The target is a tetratricopeptide repeat protein from Cyanophyceae, possibly just one domain of it: MGENELAKGNLETAEQFLKEALAKMKELGMTWHIAEANYELAVLERKRGNLELAQQHYQTAHQLFQQLGAAKDLEEIEKEWNAN

The starting binder is a 114-residue nanobody (VHH): QVQLQESGGGLVQAGGSLRLSCAASGSKLGRYYMGWYRQAPGKQREFVAISYFGFVKYAGSVKGRFTISRDNAKNTVYLQMNSLEPEDTAVYYCNVGRIGNEYWGQGTQVTVSA

Predicted structure:
């Protein structure tokens, strides 16, 4: 009971922080980090049931990793995403 | 799987300092968000600090006194706690993860005496 509510509060704190970090990464032009942060948000939103937003974040991460030529990163997120 | 081992807790007088460590094994922490939470007896676990790729955020009650940092070569995250007060007494938990896969340490006790 209390463990589930603590887990929910921790996830909300992490989500808010990741969104703040993403905004700063965009301001600074940190493209690889933007891709990674979008993937983390995709996993979060899918876990929360926000499937349309989750797919949007995933597509952004995938596109950025493609633009970067980050083949290992692409393979990793494709495996993780499609396994769910 | 990530396994976490906290250390560095103990008894300290008010005004003192402690440095907590959380060593991770099983995965490199470079891509993970990392944070510290604490739980005082009879209270809910509360946020203390979090870090992601050099960006940091602190709870208001500890800002200016606590500093989160990490050493990727040692796969370790730290919490430097300065100007400790009795109200900081709690079990401190390390938390690392990617949002879909969070890992928690078992906690380390910090006791601050007046």
């Amino acid at each position: 009971m209390g463990e589930n509510e603590l887990a929910k509060g921790n996830l909300e704190t992490a989500e808010q922080f990741l969104k703040e970090a993403l905004a700063k990464m965009k301001e600074l032009g940190m493209t690889w980090h933007i891709a990674e942060a979008n993937y983390e948000l995709a996993v979060l939103e899918r876990k929360r049931g926000n499937l349309e937003l989750a797919q949007q974040h995933y597509q952004t991460a995938h596109q950025l990793f493609q633009q970067l030529g980050a083949a290992k990163d692409l393979e990793e997120i494709e495996k993780e995403w499609n396994a769910n | 799987q990530v396994q976490l081992q906290e250390s560095g807790g103990g008894l300290v007088q008010a005004g003192g300092s402690l440095r907590l460590s959380c060593a991770a094994s099983g995965s490199k922490l470079g891509r993970y968000y990392m944070g510290w939470y604490r739980q005082a007896p009879g209270k809910q676990r509360e946020f203390v600090a979090i870090s992601y790729f050099g960006f940091v955020k602190y709870a208001g009650s500890v800002k200016g006194r606590f500093t989160i940092s990490r050493d990727n070569a040692k796969n370790t995250v730290y919490l430097q706690m300065n100007s400790l007060e009795p109200e900081d007494t709690a079990v401190y938990y390390c938390n690392v993860g990617r949002i879909g896969n969070e890992y928690w340490g078992q906690g380390t006790q910090v006791t601050v005496s007046a």

The site is almost entirely helical. On the target, a largely nonpolar patch including Ala14, Phe17, Leu18 and Met25 lies alongside the acidic Glu36, Glu40, Asp73 and Glu76. The binder meets it with CDR2, CDR1, CDR3 and part of its framework. Numbering is sequential along each chain, not an antibody scheme. None of these binders has been made or assayed, so every structure and binding effect here is a prediction.

Each step edits the incumbent, meaning the best design so far. The first is Y33I in CDR1, where the tyrosine rests against the target's Ala14. This is predicted to boost binding greatly, and the variant becomes the incumbent. Ile33 only grazes the target's Glu40, but the binder's Ile99 now reaches Ala14. Removing the bulky ring may let neighboring residues settle closer.

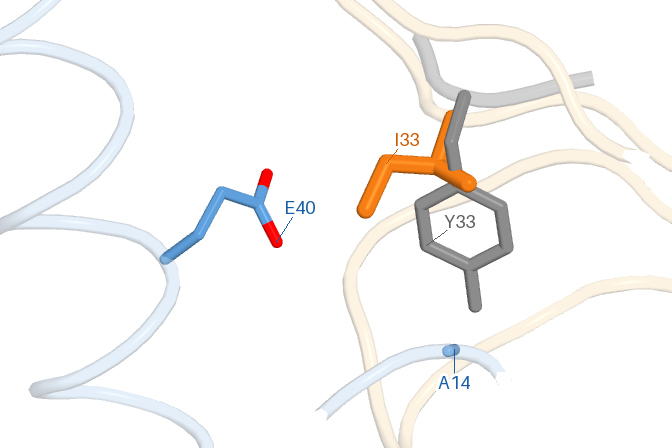
Y33I near the target's Ala14 and Glu40, with the old side chain gray, the new one orange and target residues blue. Dashes in these pictures mark polar contacts in a single prediction; the description keeps to bonds found in a majority of the models.

Next comes I50A+E102D. Ile50 in CDR2 covers the target's Ala14 and Phe17, while Glu102 in CDR3 hydrogen-bonds to its Asn10. Predicted binding is weaker, so both edits are dropped. Asp102 keeps the hydrogen bond, but Ala50 touches only Phe17. Lost nonpolar packing is a plausible cause, though the edits are not separated.

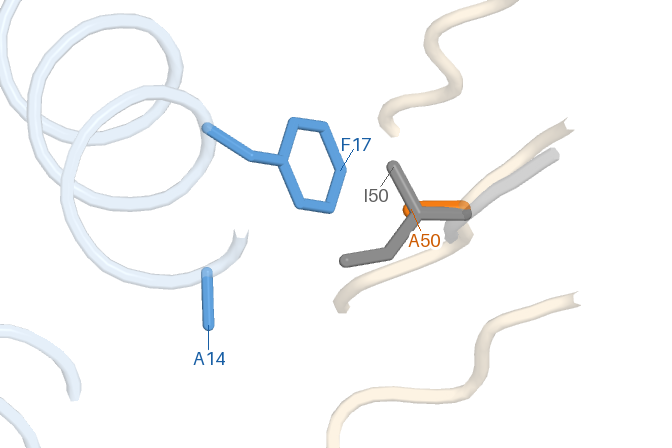
I50A with the target's Ala14 and Phe17.

Y52S replaces a CDR2 tyrosine that lies against the target's Phe17, Leu18, Met25 and Ala37. The calculation strongly disfavors it and gives no reliable binding arrangement. A small, polar serine presumably cannot fill the space the ring occupies among these nonpolar side chains.

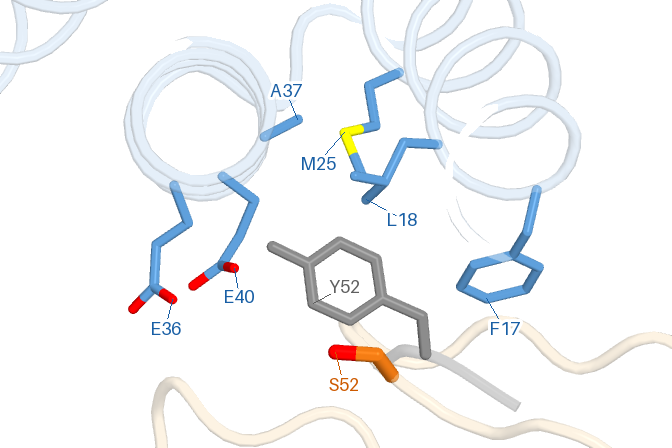
Y52S with target residues including Phe17, Leu18, Met25 and Ala37.

In R31Q+E102D, the CDR1 arginine starts out salt-bridged to the target's Glu36, Asp73 and Glu76, and Glu102 bonded to its Asn10. Predicted binding is much weaker, and the complex cannot be modelled with confidence. E102D was compatible with a defined complex earlier, so suspicion falls on losing the positive charge beside the acidic cluster.

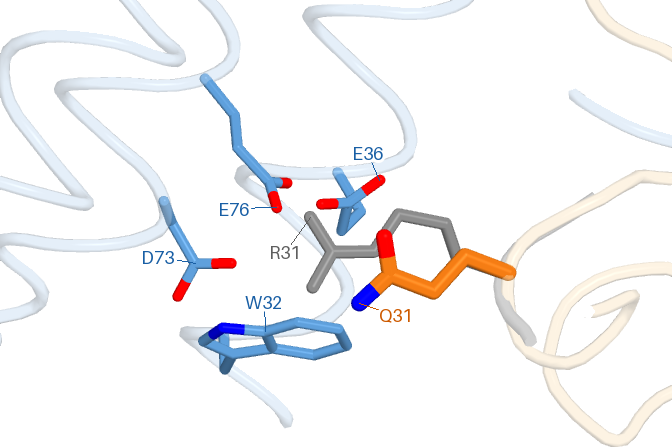
R31Q laid onto the earlier design's pose, with the target's Trp32, Glu36, Asp73 and Glu76.

I33Y+I50V restores the original tyrosine and shortens residue 50. In the incumbent, Ile33 brushes the target's Glu40 and Ile50 sits on its Ala14 and Phe17. The pair is predicted to diminish binding sharply, leaving the binder's placement uncertain. Undoing the first gain could explain much of this, so valine's own effect is unknown.

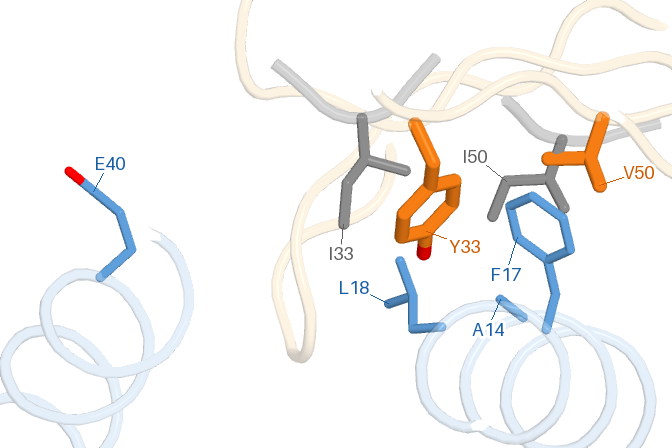
I33Y+I50V with the target's Ala14, Phe17, Leu18 and Glu40.

R31N+N101T changes the arginine that pairs with the target's acidic cluster, along with a CDR3 asparagine that has no lasting contact. The calculation heavily disfavors the combination, and no trustworthy pose emerges. Asparagine, like glutamine, is neutral and shorter than arginine, which again suggests the salt bridges matter, although N101T could contribute.

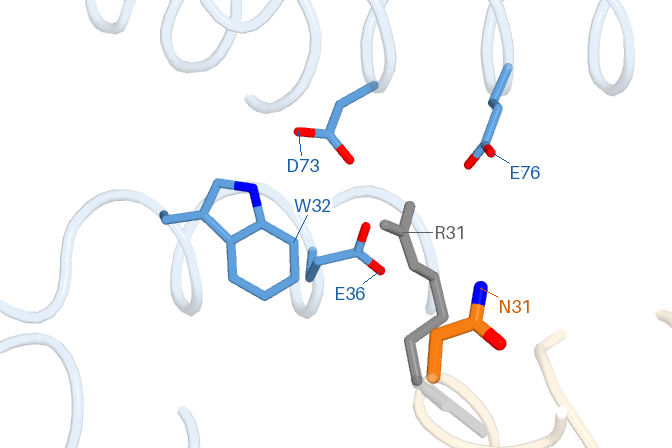
R31N laid onto the earlier design's pose, with the target's Trp32, Glu36, Asp73 and Glu76.

The next step is G54E+I99L. Gly54 in CDR2 makes no steady contact. Ile99 in CDR3 touches the target's Leu11, Ala14, Leu18 and Leu44, and its backbone hydrogen-bonds to Glu40. Predicted binding is stronger, and both edits enter the incumbent.

Glu54 only skims the target's Met30. Leu99 lies against Tyr39, Glu40 and Val43, adding a backbone bond to Lys47. The binder's Ile33 reaches Leu18, while its Arg98 leaves Tyr39, Glu40 and Glu80 to pair with Glu36. Leucine's different branching may reseat CDR3, but neither edit can be credited alone.

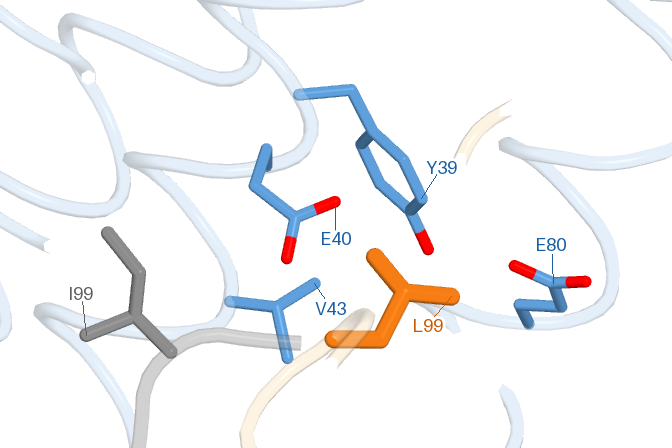
I99L with the target's Tyr39, Glu40, Val43 and Glu80, the old binder laid onto the new pose.

F53N+K57Y alters two CDR2 residues. Phe53 nestles against the target's Trp32, His33 and Glu36, and Lys57 lies along its Phe17 while pairing with Glu20. Predicted binding is far weaker, with no dependable model of the complex. The pair removes both aromatic packing and a salt bridge, and either loss could be responsible.

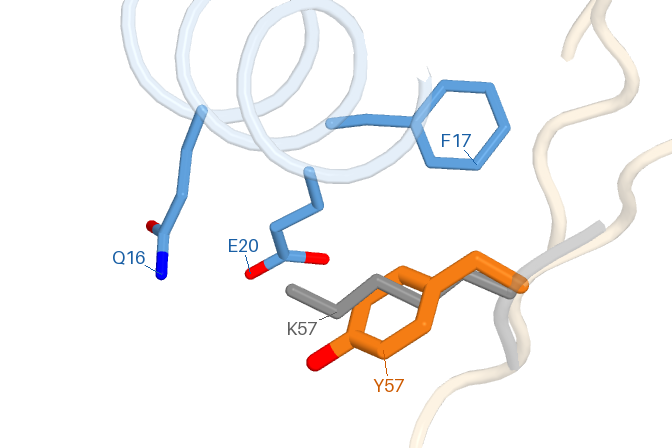
K57Y laid onto the earlier design's pose, with the target's Gln16, Phe17 and Glu20.

R98Y+L99F puts two rings into CDR3. Arg98 has been pairing with the target's Glu36, and Leu99 contacting Tyr39, Glu40, Val43 and Lys47. The calculation disfavors this by a wide margin. Tyr98 merely brushes Glu40 and Glu76. Phe99 keeps Tyr39 and the Glu40 backbone bond and reaches Glu80, but loses Val43 and Lys47. The rings probably compensate poorly for the lost charge and hydrogen bond.

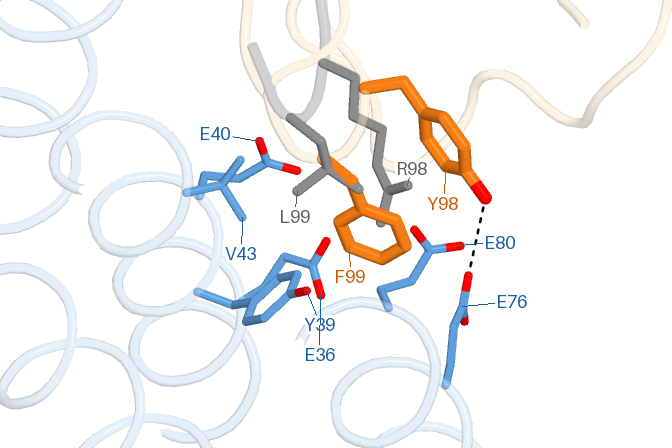
R98Y+L99F with the target's Glu36, Tyr39, Glu40, Val43, Glu76 and Glu80.

With Y52L+E102L, leucines replace the tyrosine on the target's nonpolar patch and a glutamate that now only skims its Asn10 and Leu11. This is predicted to diminish binding substantially. Leu102 packs against Asn10, but Leu52 retains only Phe17, and the binder's Ile33 loses Leu18. Even with the binder's Phe53 picking up Met25, leucine seems an incomplete substitute for the ring.

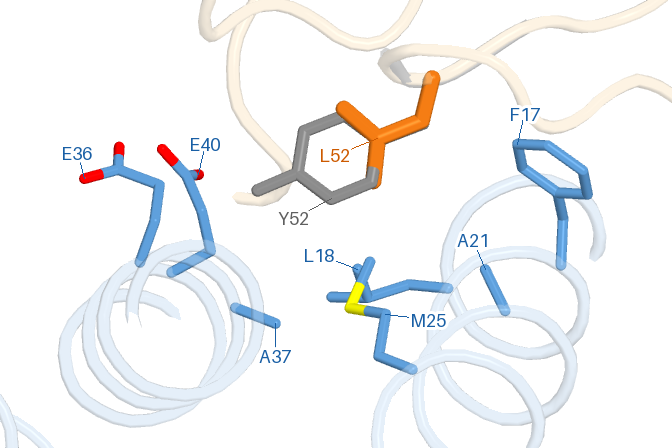
Y52L with target residues including Phe17, Leu18, Met25 and Ala37.

E54N+G100S changes two lightly engaged residues, Glu54 near the target's Met30 and Gly100 near its Glu40 and Lys47. Predicted binding is much weaker. Asn54 still grazes Met30, and Ser100 makes a backbone bond to Lys47. The binder's Arg98 trades Glu36 for Glu40 and Glu80, its Leu99 trades Tyr39 for Leu11, and its Ile33 loses Leu18. These mixed shifts do not readily explain so large a drop.

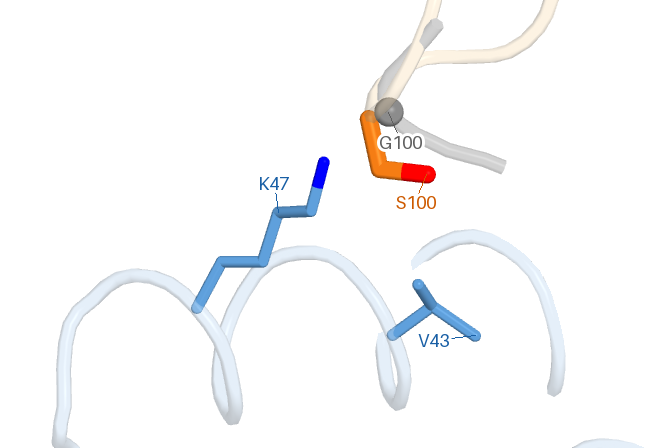
G100S with the target's Val43 and Lys47.

E102R reverses the charge of the residue at the fringe of the target's Asn10 and Leu11. Predicted binding is essentially unchanged, and the incumbent stays. Arg102 makes only glancing contact with Asn10 and Ala14, so charge here appears to matter little.

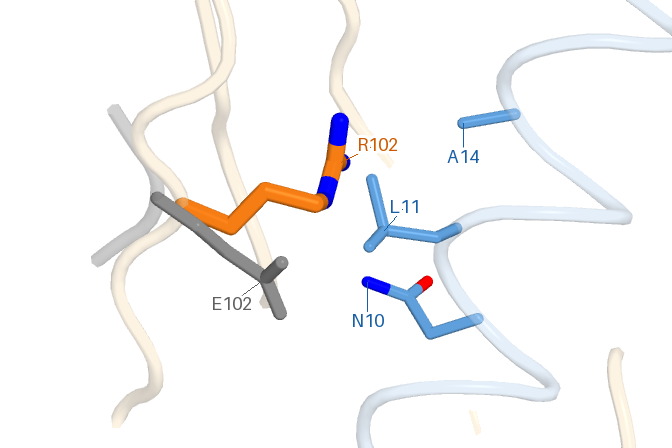
E102R with the target's Asn10, Leu11 and Ala14.

Y52F+F55L removes the hydroxyl from Tyr52, on the target's nonpolar patch, and the ring from Phe55, which spans its Phe17, Ala21, Lys24, Met25, Leu28 and Met30. The pair is strongly disfavored by the calculation, which finds no convincing arrangement. Leucine may be too small for that broad surface, but a role for the hydroxyl cannot be excluded.

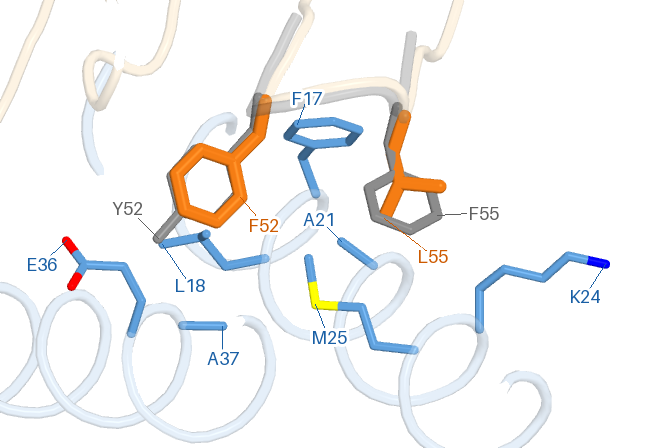
Y52F+F55L with target residues including Phe17, Leu18, Ala21, Lys24 and Met25.

In G100A+E102R, both old residues are peripheral, Gly100 by the target's Glu40 and Lys47, and Glu102 by its Asn10 and Leu11. The combination is predicted to boost binding and becomes the incumbent.

Ala100 packs against the target's Val43 and Leu44, with a backbone bond to Lys47, and Arg102 rests on Ala14. The binder's Leu99 leaves Tyr39 and gains Ala14 and Glu15, while its Arg98 adds Glu40. Since E102R alone made little difference, the gain probably comes from alanine, alone or together with the arginine. Its methyl group supplies nonpolar contact and may steady the loop.

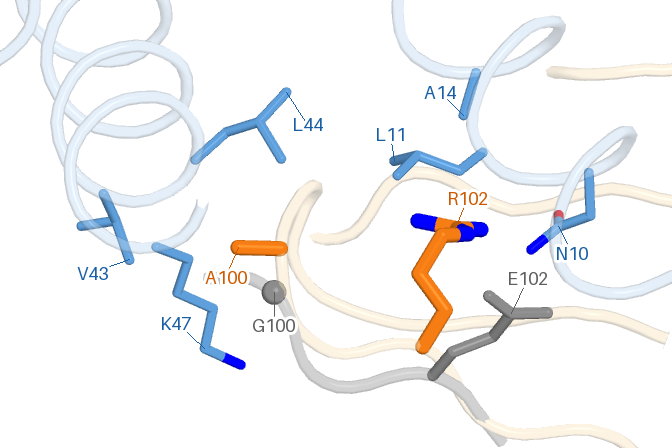
G100A+E102R with the target's Asn10, Leu11, Ala14, Val43, Leu44 and Lys47.

Y52W+A100K enlarges Tyr52, now on the target's Phe17, Leu18 and Met25, and Ala100, on its Val43, Leu44 and Lys47. Predicted binding is far weaker. Trp52 adds Glu36 and Ala37, but the binder's Phe53 and Arg98 both lose Glu36. Lys100 keeps Val43 and the backbone bond while losing Leu44. Tryptophan may crowd its neighbors, and lysine may be unwelcome beside the target's Lys47.

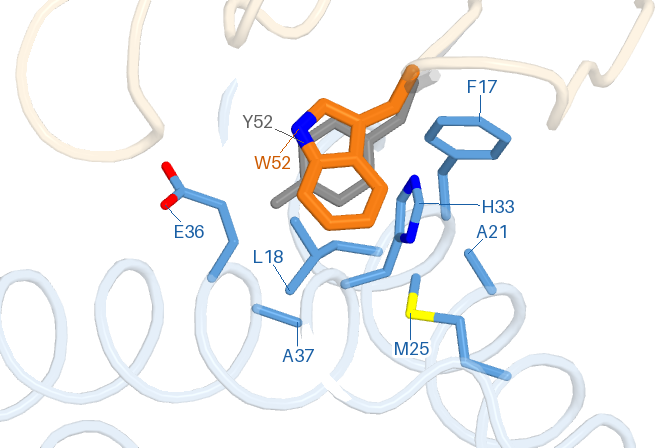
Y52W with target residues including Phe17, Leu18, Met25, Glu36 and Ala37.

F53L changes the ring that meets the target's Trp32, His33 and Glu36. The calculation disfavors it. Leu53 holds Trp32 and His33 but not Glu36, and the binder's Arg98 switches from Glu36 to Glu80. The binder's Glu54 gains packing and a hydrogen bond with His33, apparently too little to replace the flat aromatic face.

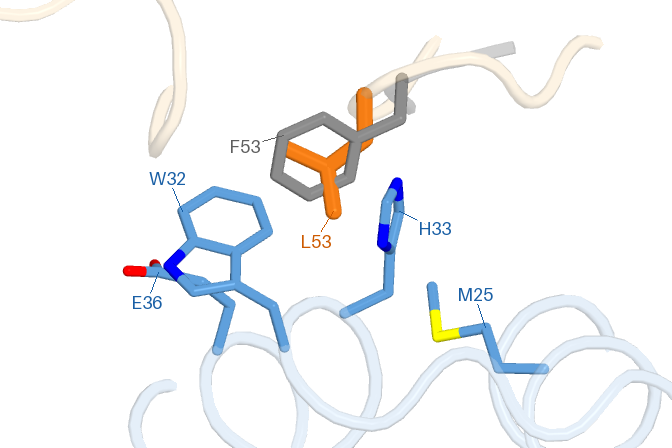
F53L with the target's Met25, Trp32, His33 and Glu36.

V56I lengthens a CDR2 residue that just grazes the target's Phe17. Predicted binding stays about level, and the edit is not kept. Ile56 is equally marginal. The binder's Arg98 loses its Glu36 salt bridge and its Trp104 loses Leu6 without evident cost, a caution against reading much into any one contact.

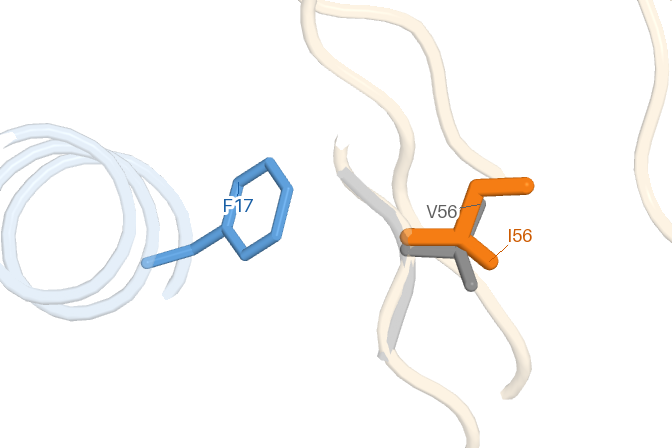
V56I with the target's Phe17.

The best design overall carries Y33I+G54E+I99L+G100A+E102R. Its predicted binding is much stronger than the starting nanobody's, and its interface is modelled with confidence: QVQLQESGGGLVQAGGSLRLSCAASGSKLGRYIMGWYRQAPGKQREFVAISYFEFVKYAGSVKGRFTISRDNAKNTVYLQMNSLEPEDTAVYYCNVGRLANRYWGQGTQVTVSA

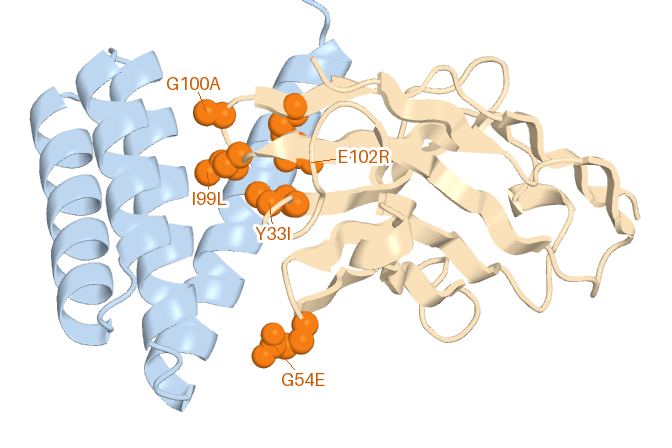
The whole final complex, with the target pale blue, the binder pale orange and side chains that differ from the start as orange spheres.

Against this target, the predictions favor an aromatic CDR2 spread over the nonpolar surface. That means Tyr52 on the target's Phe17, Leu18 and Met25, Phe53 against Trp32 and His33, and Phe55 from Phe17 across to Met30, supported by the binder's Ile50. They also favor keeping positive charges opposite the target's acids, with Arg31 at Glu36, Asp73 and Glu76, Arg98 at Glu36 and Glu40, and Lys57 at Glu20.

Elsewhere, modest aliphatic side chains do best in the models. These are the binder's Ile33 by the target's Leu18, Leu99 between Ala14 and Leu44, and Ala100 on Val43 and Leu44, with the CDR3 backbone bonding to Glu40 and Lys47. Binder positions 56 and 102 tolerate the single changes tried.

The calculations argue against tyrosine at binder position 33 and smaller side chains at 52 or 53, each shown by a single edit. Paired edits give less certain warnings against removing the positive charges, shrinking 50 or 55, placing tryptophan at 52 or phenylalanine at 99, and putting serine or lysine at 100.